# Designing a minibinder for a ribosome hibernation promoting factor

Target, the ribosome hibernation promoting factor from Phycisphaerales (possibly one domain of it): MDITITGRHLEITPAIREYAEKRVGKLSRYYNRLQGITVVADKSDPRHYEVEIKITADRTEPFISKVQAEDLYAGIDQVVDKLERQLTDHKEIVRNHKGKAPMSGG

Starting binder, 83 residues: MSEELIEMILAFIEELMDVLDETDDKEIKRIIYSLMRSLDEIDQKVVAMIRNKEEDEEIERRLKEEIKRYKKEFEEVRKKIKR

In silico complex, binder last:
């Protein structure tokens, strides 16, 4: 699973990189078919950050969420929370299909 | 010296993350995000100094003192969370 972190109109510092990697790295626990996670932090508008996270997975459409936030770190958390819910909802849909033994999220 | 500052910031960020995972108090979370924003500003200054080859021990010492001041604020917040 590959994690890519890209900054647009802002530099990805060591603190930002470590924070984002730790937060998105947990998403693999929710869905075992993840191929890659792309995080784009954008500061084109000086009043806020735009954070987009795209998760690519086998045999499904990508999971994508985006937020605007005044704090970059809060923005990362908000997008991760949205994606956790999307992954959990998707897993519950698959589980409801026929009582498969699930890999329950934490 | 500049790498030391980055390591201090990274370790501090991890401590702040632990608090975010352990509390549901919205005011405490706002304070933690504010501390992270302050650390990010310092982190950006440190990275800029490295890239521009503006090595200045006086500036690095002042930034280190700022990090320590934020850590004091964090420890007071942590006392409110500890039960």
């Amino acid at each position: 699973m590959d994690i890519t972190i890209t900054g647009r109109h802002l530099e990805i510092t060591p603190a930002i990189r470590e924070y984002a990697e730790k937060r998105v790295g947990k998403l693999s626990r929710y869905y075992n078919r993840l191929q890659g996670i792309t995080v784009v932090a954008d500061k084109s508008d000086p009043r806020h950050y735009e954070v987009e996270i795209k998760i690519t997975a086998d045999r499904t459409e990508p999971f994508i969420s985006k937020v605007q936030a005044e704090d970059l770190y809060a923005g990362i958390d908000q997008v991760v929370d949205k994606l956790e819910r999307q992954l959990t909802d998707h897993k519950e849909i698959v589980r409801n299909h026929k009582g498969k033994a699930p890999m329950s999220g934490g | 010296m500049s790498e030391e500052l980055i390591e201090m910031i990274l370790a501090f960020i991890e401590e702040l993350m632990d608090v975010l995972d352990e509390t549901d108090d919205k005011e405490i979370k706002r304070i933690i995000y504010s501390l992270m924003r302050s650390l990010d500003e310092i982190d950006q200054k440190v990275v800029a100094m490295i890239r521009n080859k503006e090595e200045d021990e006086e500036i690095e010492r002042r930034l280190k003192e700022e990090i320590k001041r934020y850590k004091k604020e964090f420890e007071e917040v942590r006392k409110k969370i500890k039960r």

The binder meets the target with two helices. Helix 1 lies along the target helix running from P14 to K26. Helix 2 reaches the target's loop at E11 and T13 and its stretch from D71 to D77. All structures and binding effects here are computed estimates that only experiments could confirm.

Each candidate makes one swap in the binder and is compared with the current lead, initially the starting design.

## Around the target's P14 and Y19

Problem: Binder L20 only grazes target Y19, R23 and D77. Is predicted binding lower or higher after L20->D?

Solution: Much lower, and no reliable pose emerges. Leucine may support the binder's own helix packing, where a charged aspartate would be costly to bury.

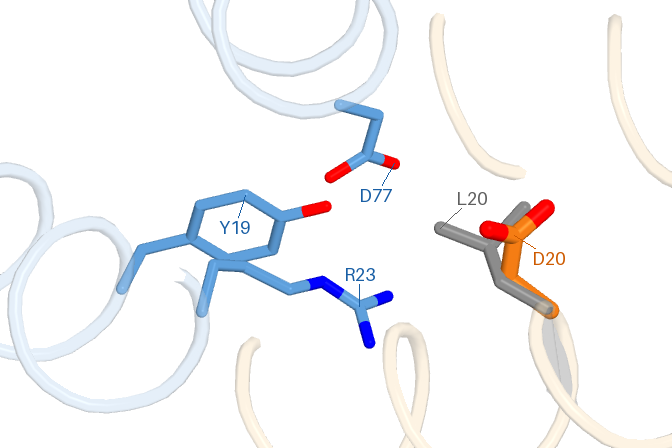
L20->D overlaid on the earlier pose near target Y19, R23 and D77, with the old side chain gray, the new one orange and target residues blue. Each close-up shows one of several predicted models, with close polar atoms joined by dashes; the description keeps to bonds found in a majority of the models.

Problem: Binder M36 rests against target Y19 and Y73. Would M36->L hurt the modelled grip?

Solution: No, it is predicted to improve it, and this becomes the current lead. L36 keeps both tyrosines as partners, while target A15 trades contact with binder L10 for binder I13. Leucine is less flexible than methionine and may settle against the rings at lower cost.

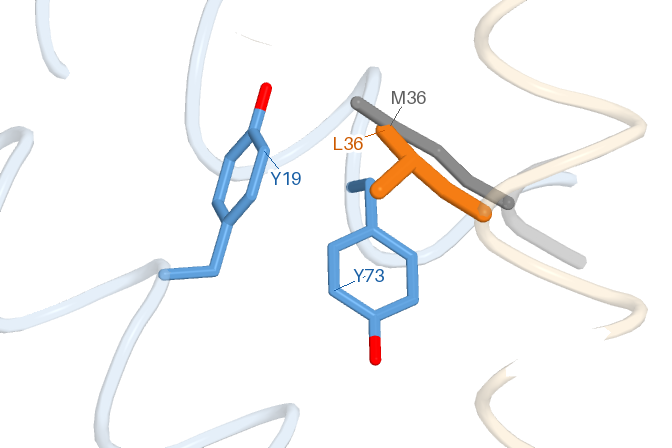
M36->L beside target Y19 and Y73.

Problem: Binder I6 touches target P14. Can I order I6->K without worrying about losing predicted binding?

Solution: No, binding is expected to drop. K6 finds no lasting partner, probably because a flexible, charged chain suits proline's nonpolar ring poorly.

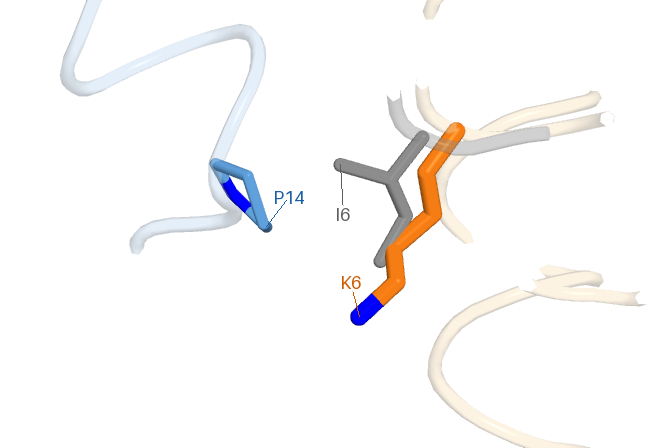
I6->K beside target P14.

## Along the binder's second helix

Problem: Binder Y33 lies against the target's helix around A74 and hydrogen-bonds to its D77. Would swapping in Y33->P be a predicted upgrade?

Solution: No, a large downgrade, with no dependable pose. Proline cannot supply that hydrogen bond and may also distort the binder's helix.

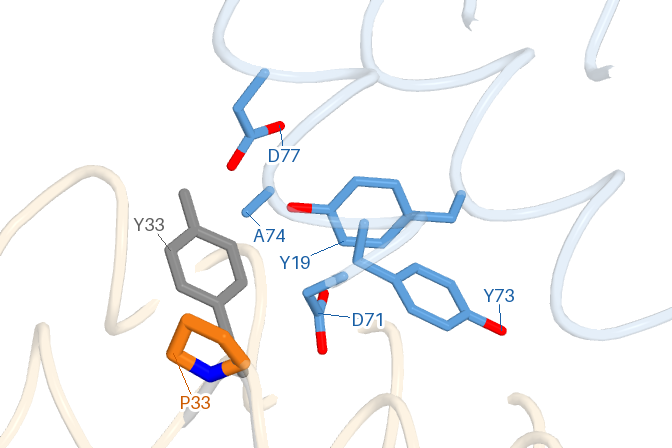
Y33->P overlaid on the earlier pose near target Y73, A74 and D77.

Problem: The current lead still has Y33 against target A74 and D77. Is computed binding diminished in the Y33->W variant?

Solution: Yes, greatly, and the binder's placement becomes uncertain. Aromatic character alone seems insufficient: tryptophan is bulkier and holds its hydrogen-bond donor in a different place.

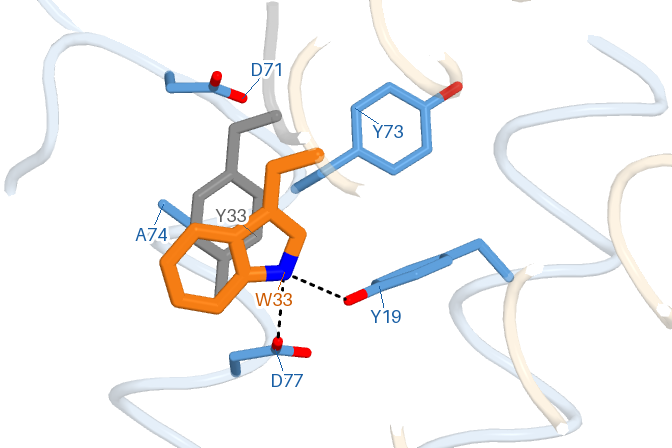
Y33->W near target Y73, A74 and D77.

Problem: Binder D40 hydrogen-bonds to target T13 and Y73 and sits against I16 and Y73. Is predicted binding lower or higher after D40->F?

Solution: Higher, and the current lead now carries F40 with L36. The ring nestles among target L10, I16, Y49, L72 and Y73. Filling this largely hydrophobic pocket apparently outweighs the lost hydrogen bonds. Helix 1 contacts shift too, with binder I6 leaving target P14 and binder I13 meeting target Y73.

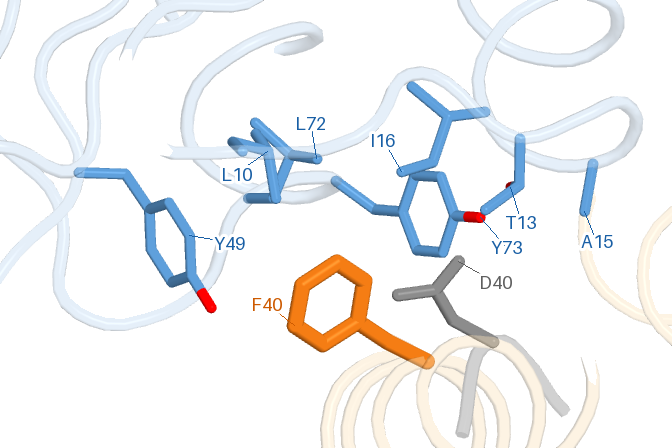
D40->F among target L10, I16, Y49, L72 and Y73.

Problem: Binder D43 touches target T13 and hydrogen-bonds to it. Would D43->E hurt the modelled grip?

Solution: Yes, it is predicted to weaken binding sharply. E43 keeps T13 and adds contact with target A15, including a backbone hydrogen bond. However, binder F40 loses target Y49 and binder I13 loses target Y73, so the longer chain may nudge the binder out of its best fit.

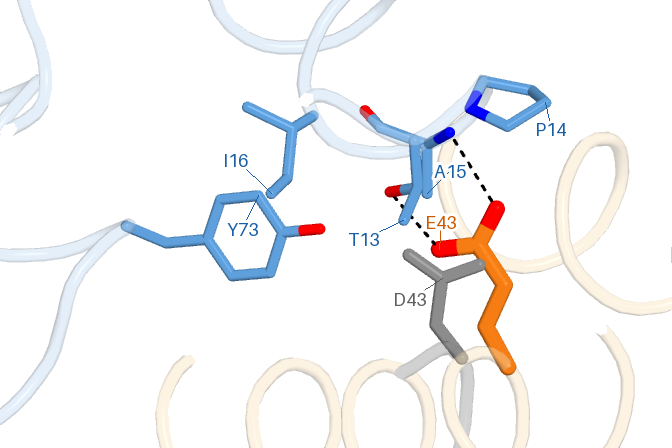
D43->E near target T13, A15 and I16.

Problem: Binder R37 forms a salt bridge with target D71. Can I order R37->Q without worrying about losing predicted binding?

Solution: Yes, binding is expected to hold steady, though the current lead keeps R37. Q37 still touches D71 and hydrogen-bonds to target Y49 and the backbone of L72. These neutral bonds plausibly make up for the salt bridge.

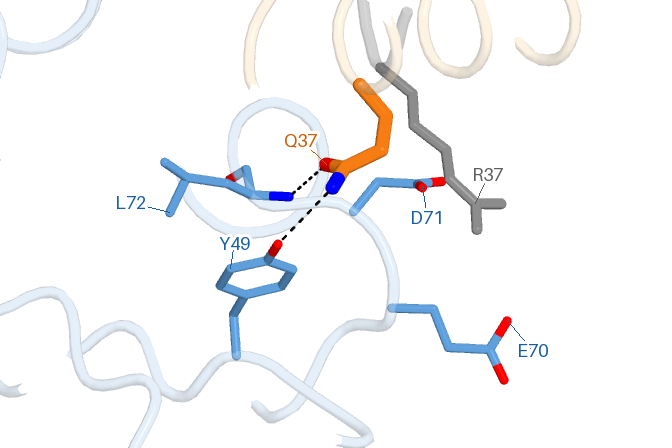
R37->Q near target Y49, D71 and L72.

Problem: Binder R51 forms a salt bridge with target E11. Would swapping in R51->H be a predicted upgrade?

Solution: No, a steep downgrade. H51 hydrogen-bonds to E11, but the salt bridge is gone. Histidine is shorter and mostly uncharged, which suggests that this glutamate needs a long, positive partner.

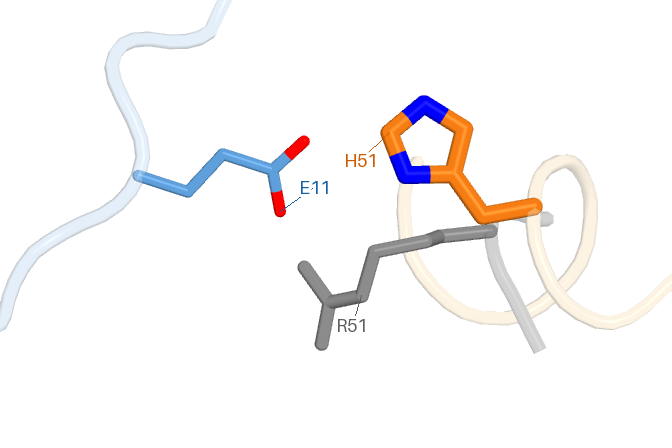
R51->H facing target E11.

Problem: Binder Q44 lightly brushes target L10, E11, T13 and I16. Is computed binding diminished in the Q44->H variant?

Solution: Yes, severely. H44 rests on T13, and binder I13 loses target Y73. The contacts do not explain so large a loss, though a rigid ring may fit poorly beside this loop.

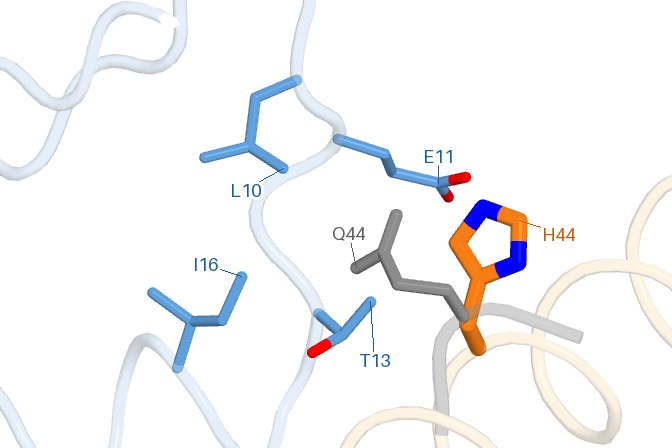
Q44->H near target L10, E11, T13 and I16.

## Across both helices

Problem: Binder L10 lies against target A15 and E18. Is predicted binding lower or higher after L10->G?

Solution: Neither; it is essentially the same, and the current lead stands. G10 makes no persistent target contact, which suggests that leucine contributes little here.

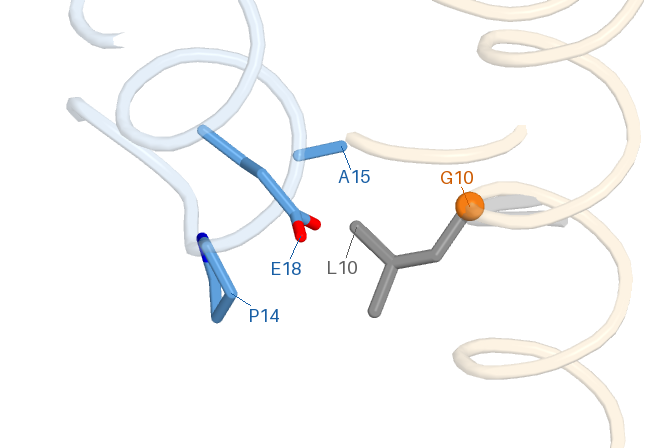
L10->G near target P14, A15 and E18.

Problem: Binder V47 touches target E11 and T13. Would V47->T hurt the modelled grip?

Solution: No, predicted binding holds steady, and V47 stays. T47 keeps T13 but not E11. Threonine has nearly the shape of valine, and this polar edge probably accommodates its hydroxyl.

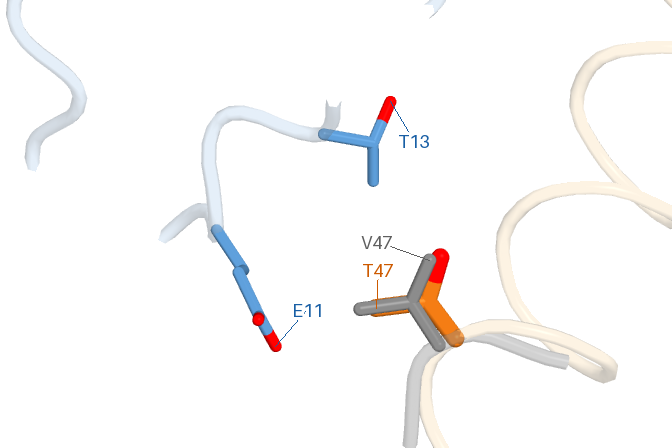
V47->T beside target E11 and T13.

Problem: Binder Y33 covers target A74 and D77, hydrogen-bonding to the latter. Can I order Y33->K without worrying about losing predicted binding?

Solution: No, the expected drop is large, and no trustworthy pose is found. Lysine could in principle pair with D77, but it lacks a flat ring. Together with proline and tryptophan, it points to a need for tyrosine's particular shape and hydroxyl.

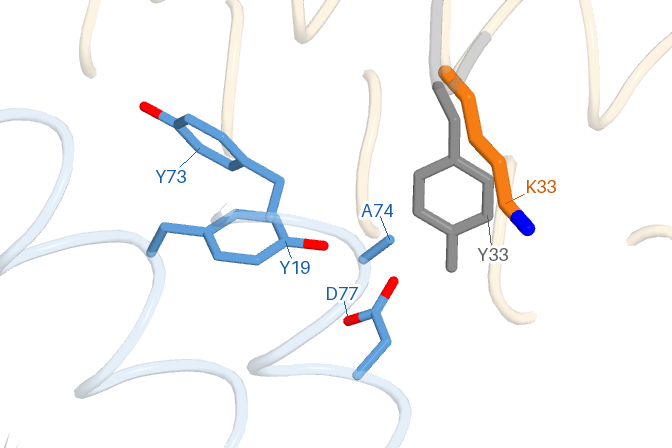
Y33->K near target Y73, A74 and D77.

Problem: Binder D21 forms salt bridges with target R23 and K26. Would swapping in D21->V be a predicted upgrade?

Solution: No, a major downgrade. V21 merely skims R23, and the likely cost is leaving this positive patch without its negative partner.

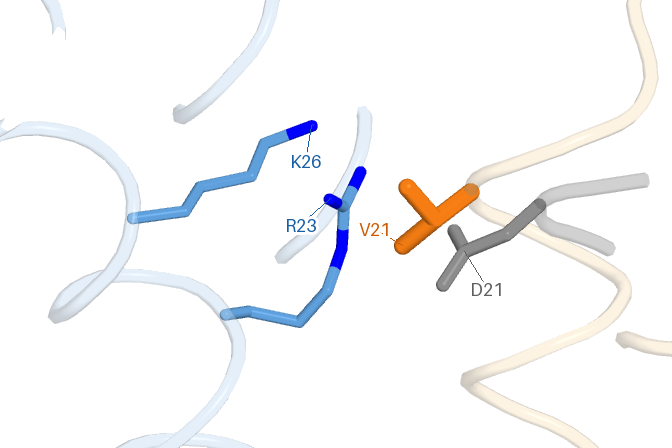
D21->V facing target R23 and K26.

Problem: Binder M17 lies across target Y19, K22 and R23. Is computed binding diminished in the M17->L variant?

Solution: Yes, by a wide margin. L17 keeps Y19 and K22 but loses R23. The swap favored at binder position 36 does not transfer, perhaps because this surface needs methionine's longer, unbranched reach.

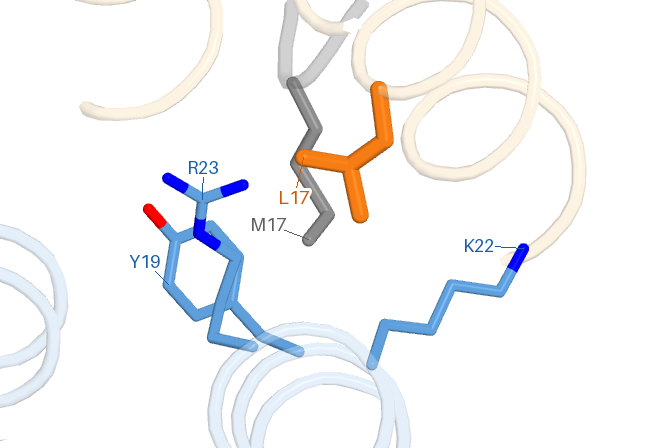
M17->L against target Y19, K22 and R23.

## Around the target's A15

Problem: Binder L10 still rests on target A15 and E18. Is predicted binding lower or higher after L10->M?

Solution: Higher, and M10 joins L36 and F40 in the current lead. Methionine keeps both partners and also reaches target P14. That added coverage may make a previously dispensable side chain useful.

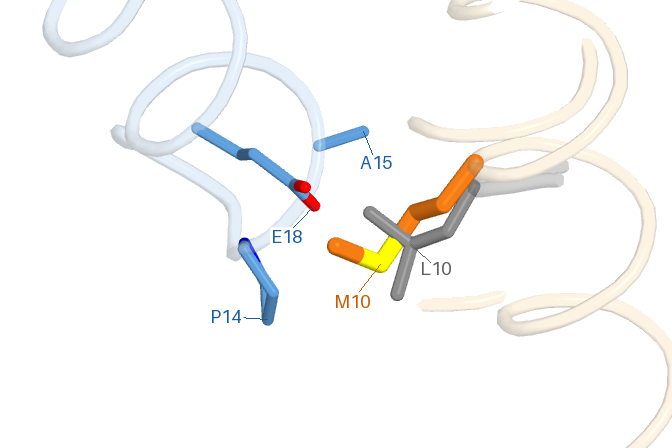
L10->M against target P14, A15 and E18.

Problem: Binder D43 retains its hydrogen bond to target T13. With M10 in place, would D43->E hurt the modelled grip?

Solution: Yes, predicted binding again falls sharply. E43 keeps T13 and gains target A15 and its backbone hydrogen bond, as before. This time no contacts are lost elsewhere, so the earlier losses cannot be the whole explanation. The contacts leave the preference for aspartate unexplained.

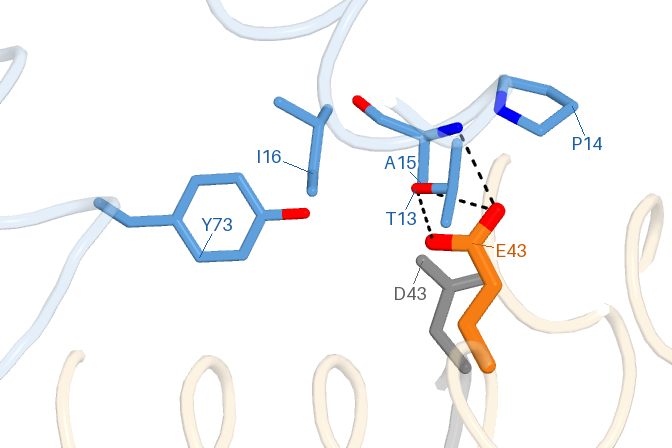
D43->E near target T13, A15 and I16.

Problem: Binder I13 sits against target Y19 and Y73. Can I order I13->Y without worrying about losing predicted binding?

Solution: No, a large drop is expected, and the complex has no convincing pose. Another ring probably cannot fit beside the target's tyrosines.

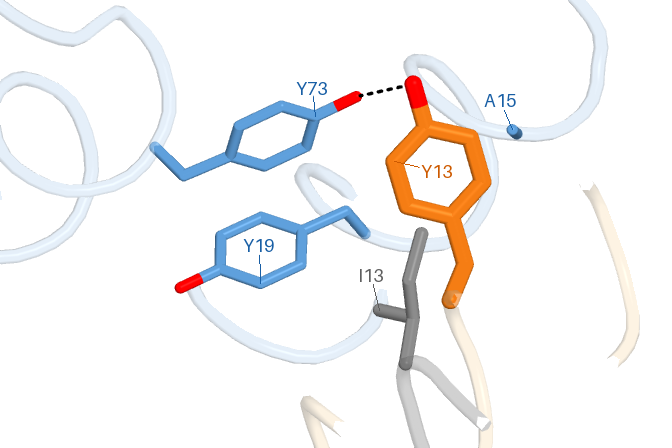
I13->Y near target A15, Y19 and Y73.

Problem: Binder M10 spans target P14, A15 and E18. Would swapping in M10->Y be a predicted upgrade?

Solution: No, a downgrade. Y10 keeps P14 and A15 but loses E18, and binder I13 slips off target Y73. A stiff ring may follow this surface less well than methionine.

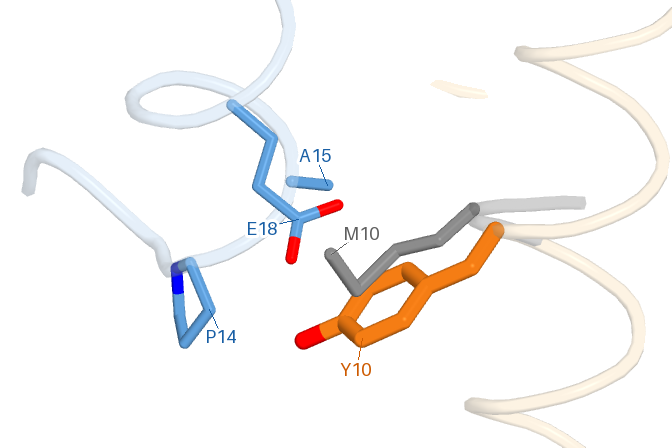
M10->Y near target P14, A15 and E18.

## What the target wants from a binder

The best design carries L10->M + M36->L + D40->F. It has a confidently modelled interface and is predicted to bind far better than the start.

Final sequence: MSEELIEMIMAFIEELMDVLDETDDKEIKRIIYSLLRSLFEIDQKVVAMIRNKEEDEEIERRLKEEIKRYKKEFEEVRKKIKR

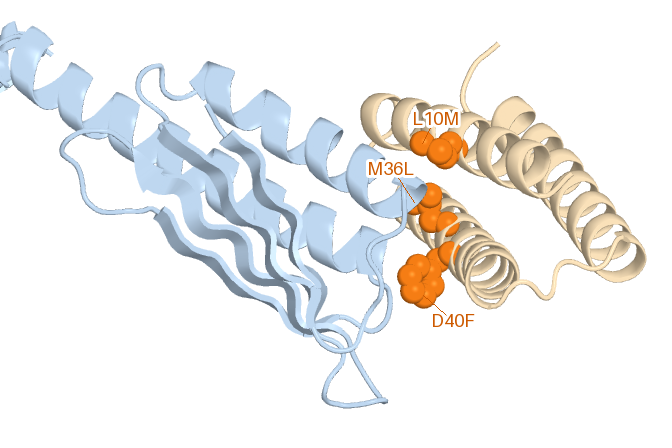
The final complex, with the target pale blue, the binder pale orange and the side chains that differ from the start as orange spheres.

The predictions favor a closely fitted hydrophobic center. Binder F40 fills the pocket lined by target L10, I16, Y49, L72 and Y73, while compact binder I13 and L36 meet target Y19 and Y73. Flexible methionines suit binder positions 10 and 17, along the target's helix from P14 to R23.

Around that center, they favor specific polar partners: binder D21 for target R23 and K26, binder Y33 for target D77, binder D43 for target T13, and binder R51 for target E11. There is more freedom at binder position 37, which accepts arginine or glutamine, and at 47, which accepts valine or threonine.

The predictions argue against tyrosine at binder positions 10 and 13, histidine at 44 and 51, lysine at 6, aspartate at 20, valine at 21, and every replacement tried at 33. Even the conservative M17->L and D43->E are strongly disfavored, so side-chain length and shape appear to matter here as much as chemical class.